Student: The target is the Required for excision 1-B domain-containing protein of Leptobrachium leishanense, possibly just one domain: MPCDVHVDNDFRQLIQRFYELQTERVEAYRLFDEGHHAYLKSGPHYDFIQYRQLVHEITKAFNGINKELIQMKDRLREVYDRSDLSEHLEKMQEMEKEKLELTARLQIAKQNSQDHPNQEDYKEEVQILKHK

The starting binder is a nanobody: QVQLQESGGGLVQPGGSLRLSCSASGSISIIEAMGWYRQALGKQRELVANIFIFGDTNYIDSVKGRFTISRDNAKNMVYLQMNSLKPEDTAVYFCNAYAETSSDDGDAGDYWGQGTQVTVSS

Predicted starting complex, target first:
Amino acid sequence: MPCDVHVDNDFRQLIQRFYELQTERVEAYRLFDEGHHAYLKSGPHYDFIQYRQLVHEITKAFNGINKELIQMKDRLREVYDRSDLSEHLEKMQEMEKEKLELTARLQIAKQNSQDHPNQEDYKEEVQILKHK
Amino acid sequence: QVQLQESGGGLVQPGGSLRLSCSASGSISIIEAMGWYRQALGKQRELVANIFIFGDTNYIDSVKGRFTISRDNAKNMVYLQMNSLKPEDTAVYFCNAYAETSSDDGDAGDYWGQGTQVTVSS
Repeated sequence: MPCDVHVDNDFRQLIQRFYELQTERVEAYRLFDEGHHAYLKSGPHYDFIQYRQLVHEITKAFNGINKELIQMKDRLREVYDRSDLSEHLEKMQEMEKEKLELTARLQIAKQNSQDHPNQEDYKEEVQILKHK
Repeated sequence: QVQLQESGGGLVQPGGSLRLSCSASGSISIIEAMGWYRQALGKQRELVANIFIFGDTNYIDSVKGRFTISRDNAKNMVYLQMNSLKPEDTAVYFCNAYAETSSDDGDAGDYWGQGTQVTVSS
């Protein structure tokens, strides 16, 4: 099995890169949340331009991660004959799309809670969205 | 290389409503955000509302609860529904797009429409 050593190392490196991409994703979400928090604290003279630049950098990071995941999905199916793992990645990408949508809803809910501090519905919505 | 065309401005009584529309066309790679800014006579242009490609929105305090921004990403359109209009909302409203062009160097830039006049008078 000597020639399979290189295939096993390539597969191991692909799995390691997958973990690295998930770490990058977690960090991107953390920075996104921190930047939104800073934006909300910058009122009444909201520093929108700086926040928008942060969103640009986060968008670039997510697009880069997605492009690499697509390449990994194709390699798992075609090079390693692992359509089961390729389908798992595809499902994860769909779940991440939903998570980004929920993150945007959470940010809107946080802003509404700040703007209407006497309305407990907004505070409850924030807690519900955080647990999803 | 991005062209923005606004429509929907006009004259309206206090308490009335208007809906602004804006379309983006040209050599567009991605539109990360679209929004509306306004400039009243003798004042600086200020953000009114912004919507990002993923749906997150931003409003200035004075329009929260009265104005609603939405976008149609497939058509590169953005809309501003303005309700309960007040005389202080009188301004030229400019559509903005924060976009990367097809010349893609990885940076986004601002593109602006010509503006549409909104006048709220008693």

Where do they meet?

Tutor: At a mostly helical site on the target, including Phe48, Arg52, Val55 and His56. Numbering is sequential along each chain, without an antibody scheme. All structures and binding effects here are computed predictions, not experimental findings. Each step is compared with the template, the best design so far.

Student: What happens with Glu32Asp and Phe54Tyr?

Tutor: In CDR1, Glu32 hydrogen-bonds to target His56. In CDR2, Phe54 lies against target Phe32, Val55, Leu100 and Ala104. Predicted binding is stronger, and this becomes the template. Asp32 keeps its bond, while Tyr54 trades the Ala104 contact for a hydrogen bond to target Thr59. That may help, but the mutations arrive together and neighboring contacts shift too.

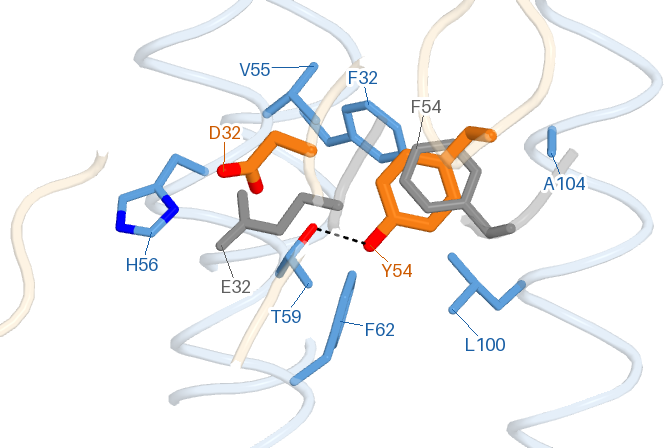
Phe54Tyr and Glu32Asp near target Phe32, His56 and Thr59, with old side chains gray, new ones orange and target residues blue. These views use one predicted model apiece and draw its polar contacts as dashes; a bond that most other predictions lack is treated as absent in the text.

Student: And Asp110Gly?

Tutor: Asp110, in CDR3, forms a salt bridge with target Arg52. The modelled interaction gets weaker, so Asp110 stays. Glycine makes no lasting contact, and binder Asn58 also loses a hydrogen bond to target Tyr39. The charge pair probably matters.

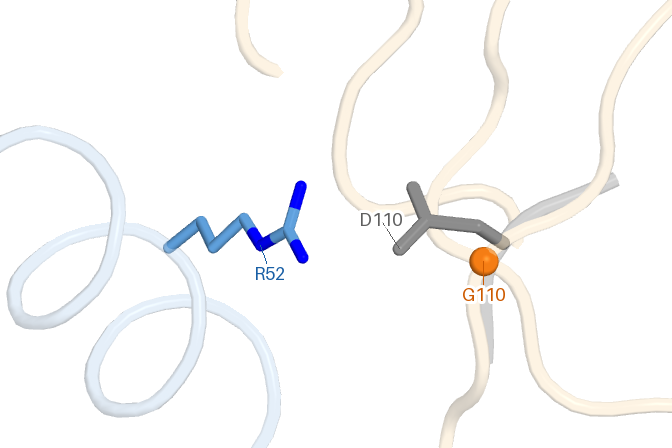
Asp110Gly beside target Arg52.

Student: What about Asp56Ile with Tyr98Phe?

Tutor: Asp56, in CDR2, only grazes the target, and Tyr98, in CDR3, rests against target Arg52. Predicted affinity is about the same, and the template stands. Ile56 meets target Tyr39, Tyr51 and Gln107, and Phe98 still touches Arg52, but binder Glu100 loses its hydrogen bond to target His56. Gains and losses may cancel.

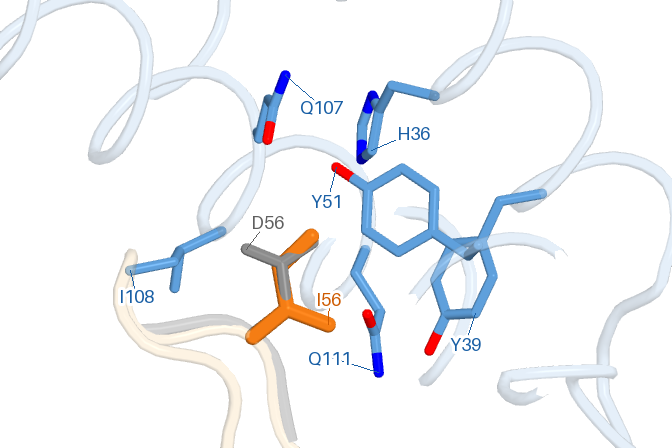
Asp56Ile near target Tyr39, Tyr51 and Gln107.

Student: How do Phe52Met, Asp56Gly and Thr57Glu fare?

Tutor: Within CDR2, Phe52 sits against target Phe48, Tyr51, Arg52 and Val55, Asp56 has only glancing contacts, and Thr57 brushes target Gln111. The trio gives weaker predicted binding and is dropped. Glu57 gains a backbone hydrogen bond to Gln111, Gly56 hardly touches anything, and Met52 misses Phe48. A ring may suit this aromatic patch better, though that mutation is not isolated.

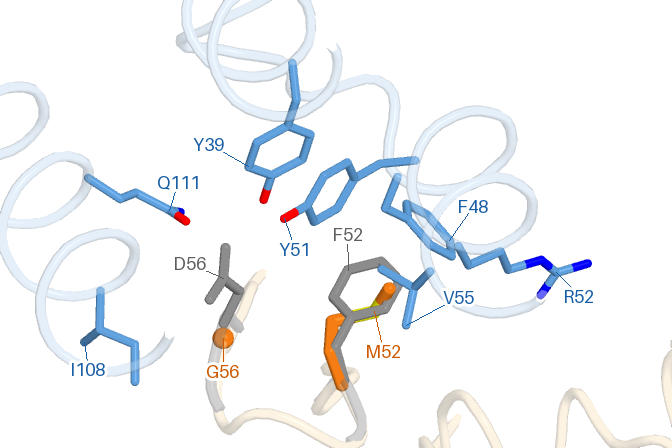
Phe52Met and Asp56Gly near target Phe48, Tyr51 and Ile108.

Student: What of Asp32Glu, Tyr98Asn and Glu100Ser?

Tutor: Asp32 and CDR3's Glu100 both hydrogen-bond to target His56, while Tyr98 leans on target Arg52. Predicted affinity is far lower, so none is kept. No reliable binding arrangement emerges, leaving no contacts to read. Disturbing the partners of His56 and Arg52 together may be too much.

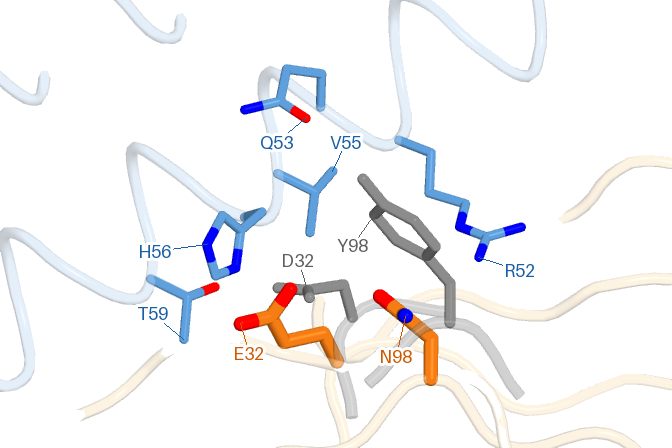
Asp32Glu and Tyr98Asn near target Arg52 and His56.

Student: And Asp32Tyr with Gly55Ile?

Tutor: Asp32 bonds to target His56, and Gly55, in CDR2, skims target Ile108. The modelled interaction gets much weaker, and both are discarded. The nanobody cannot be placed with confidence. Either bulky replacement could crowd the interface.

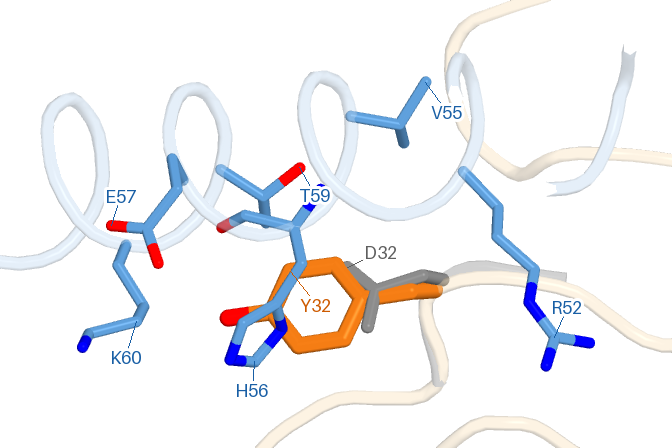
Asp32Tyr overlaid on the template's pose, near target Val55, His56 and Thr59.

Student: What does Asp32Asn do alone?

Tutor: It removes the charge from that same partner of target His56 while preserving its shape. Predicted binding is much weaker, so Asp32 remains. Asn32 still hydrogen-bonds to His56 and also touches target Val55, so the contacts do not explain the drop. The negative charge itself may be important.

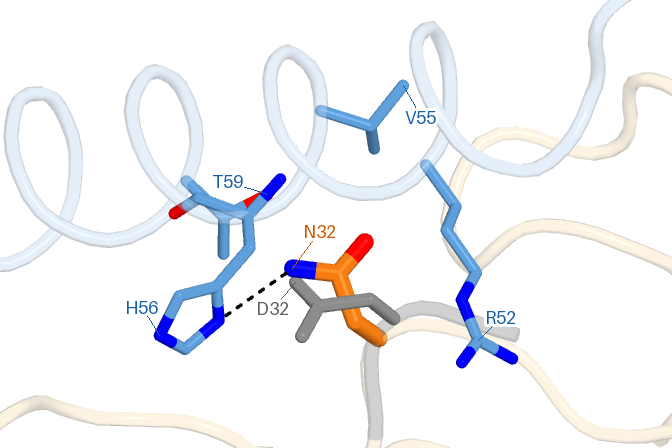
Asp32Asn beside target Val55 and His56.

Student: And Thr57Lys?

Tutor: Thr57 makes only light contact with target Gln111. With lysine, predicted affinity is higher, giving a new template. Lys57 forms a backbone hydrogen bond to Gln111, and binder Tyr98 gains contact with target Gln53. Glu57 made that backbone bond too, so it does not explain why lysine in particular helps.

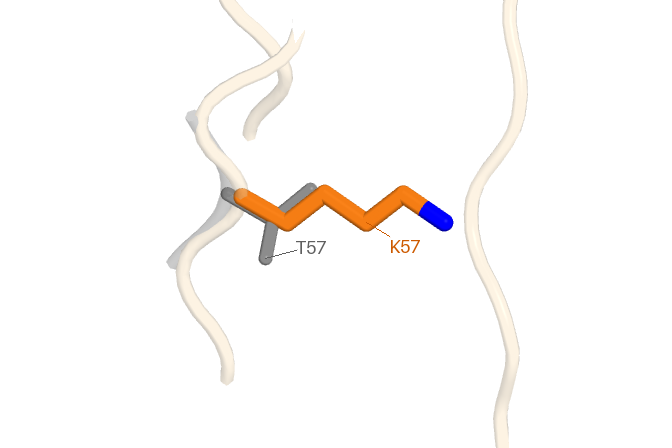
Thr57Lys, with no target residue near enough to be drawn.

Student: What follows from Ala33Val, Asp56Thr and Glu100Asp?

Tutor: Ala33, in CDR1, has no persistent contact. In this template Asp56 hydrogen-bonds to target His36, and Glu100 to target His56. The modelled interaction gets stronger, and all three are carried forward. Val33 grazes target Arg52, Thr56 settles against target Tyr39, and Asp100 keeps the His56 bond. Binder Asn50 and Tyr98 ease away from target Phe48 and Gln53, respectively. The Tyr39 contact may contribute, but credit cannot be divided here.

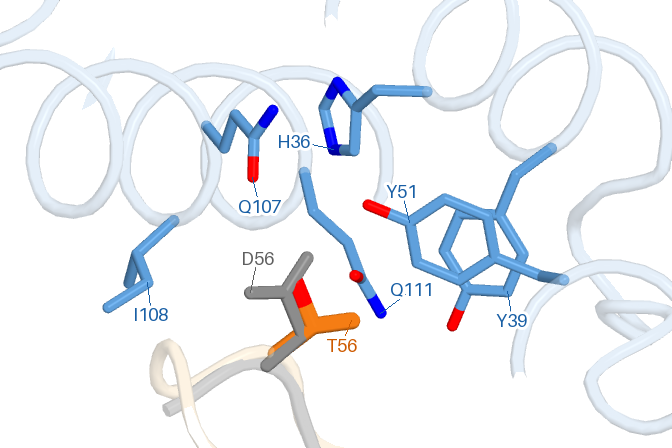
Asp56Thr near target His36 and Tyr39.

Student: What about Tyr54Phe?

Tutor: Tyr54 nestles against target Phe32, Val55 and Leu100 and hydrogen-bonds to Thr59. Predicted binding is weaker, and tyrosine stays. Phe54 keeps the nonpolar contacts but loses the bond. Since only the hydroxyl differs, that bond probably adds to the fit.

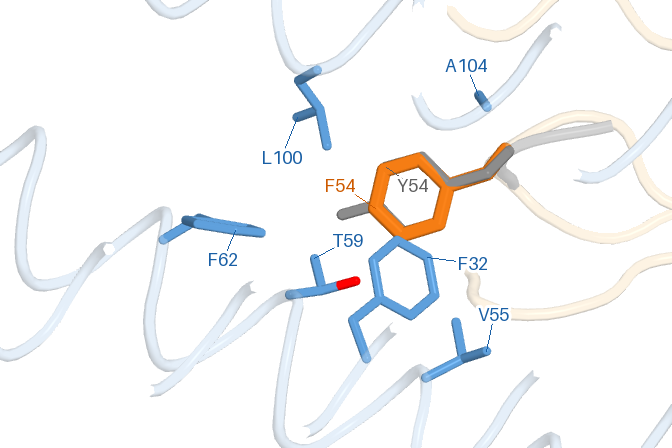
Tyr54Phe near target Phe32, Val55, Thr59 and Leu100.

Student: And Thr56Ser?

Tutor: Thr56 rests on target Tyr39. Serine gives lower predicted affinity and is not adopted. It loses Tyr39 and merely brushes target Ile108 and Gln111. A branched side chain seems to help reach the ring, as Ile56 also did.

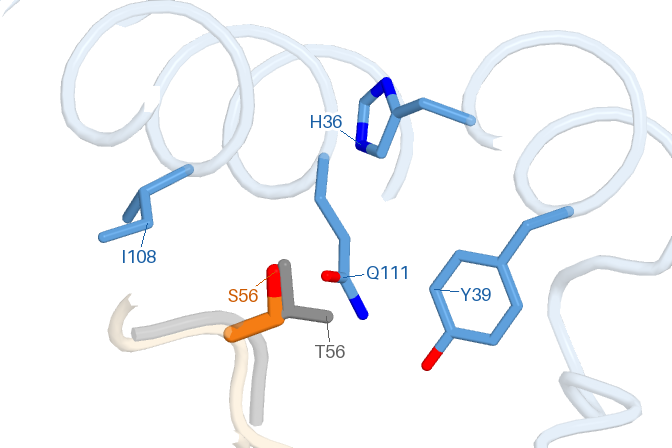
Thr56Ser near target Tyr39, Ile108 and Gln111.

Student: How about Gly55Ala with Asp110Ser?

Tutor: Gly55 lies just within reach of target Ile108, and Asp110 pairs with target Arg52. The modelled interaction gets far weaker, leaving the template unchanged. No dependable complex is predicted. Serine cannot form the salt bridge, and alanine may strain the CDR2 turn, but their effects are not separated.

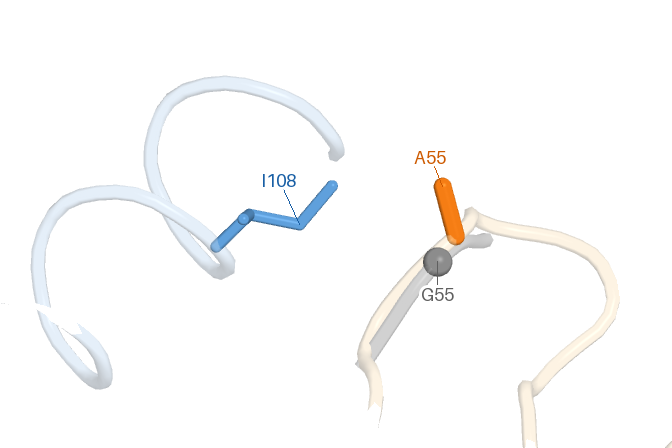
Gly55Ala beside target Ile108.

Student: What does Tyr54Thr do?

Tutor: It replaces the residue spanning target Phe32, Val55, Leu100 and Thr59. Predicted affinity is lower, so Tyr54 is retained. Thr54 makes only faint contacts, and a new hydrogen bond from binder Tyr98 to target Gln53 does not compensate. Threonine has a hydroxyl, but is probably too short to fill this patch or reach Thr59.

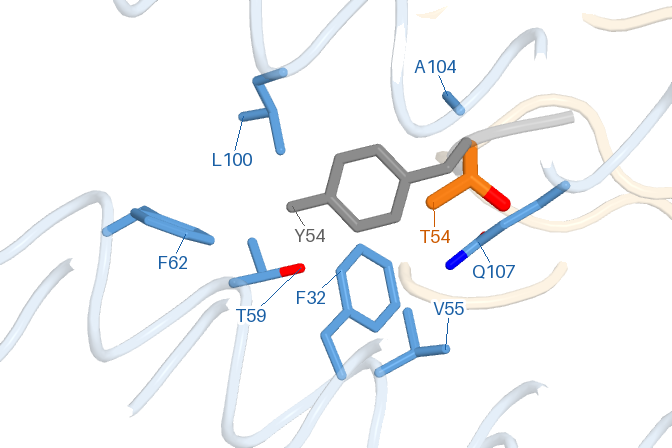
Tyr54Thr near target Phe32, Thr59 and Ala104.

Student: And Gly55Gln with Tyr98Arg?

Tutor: Gly55 skims target Ile108, and Tyr98 lies against target Arg52. Predicted binding is far weaker, and neither mutation is kept. The nanobody's placement is uncertain. Arg98 could be repelled by Arg52, and glutamine may not fit where glycine did.

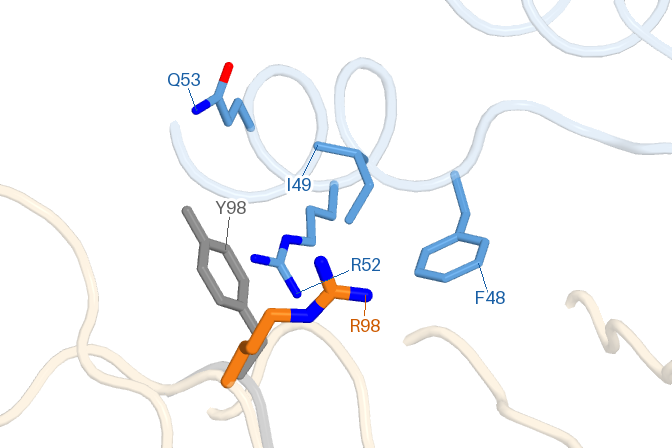
Tyr98Arg overlaid on the template's pose, near target Arg52 and Gln53.

Student: What about Asn50Asp with Gly55Leu?

Tutor: In CDR2, Asn50 lightly touches target Phe48, as Gly55 does target Ile108. The pair gives much lower predicted affinity and is set aside. Both glancing contacts persist, but Thr56 loses target Tyr39 and Asp100 loses its bond to target His56. Leucine may distort the loop, or the new charge may sit poorly beside Phe48.

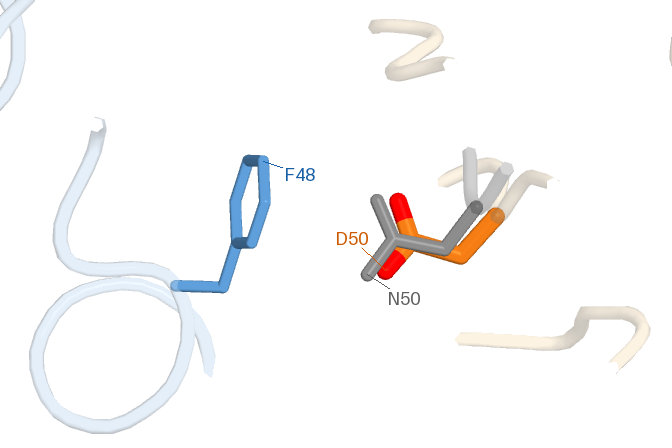
Asn50Asp beside target Phe48.

Student: Which design is best overall?

Tutor: The one carrying Glu32Asp, Ala33Val, Phe54Tyr, Asp56Thr, Thr57Lys and Glu100Asp. Its interface is confidently modelled, and its predicted binding is far stronger than the starting nanobody's: QVQLQESGGGLVQPGGSLRLSCSASGSISIIDVMGWYRQALGKQRELVANIFIYGTKNYIDSVKGRFTISRDNAKNMVYLQMNSLKPEDTAVYFCNAYADTSSDDGDAGDYWGQGTQVTVSS

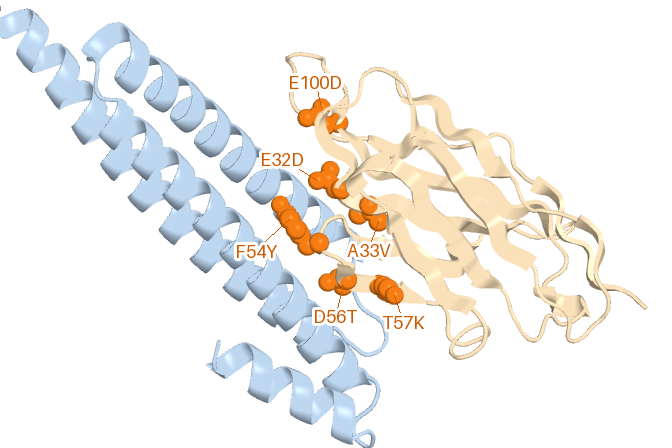
The whole final complex, with the target pale blue, the binder pale orange and side chains that differ from the start as orange spheres.

Student: So what does this target want from a binder?

Tutor: The predictions favor acidic partners for target His56 and Arg52: Asp32 and Asp100 at the histidine, and Asp110 at the arginine, with an aromatic ring at binder position 98 alongside. They favor Tyr54, whose ring covers target Phe32, Val55 and Leu100 while its hydroxyl reaches Thr59. Thr56 suits target Tyr39, and Lys57 helps for less clear reasons. Phe52 also seems worth keeping against target Phe48 and Tyr51.

They disfavor removing the charge at binder positions 32 or 110, stripping the ring or hydroxyl from Tyr54, and shrinking Thr56. Replacing Gly55 also looks risky: every variant doing so has much weaker predicted binding, although each carries another mutation too.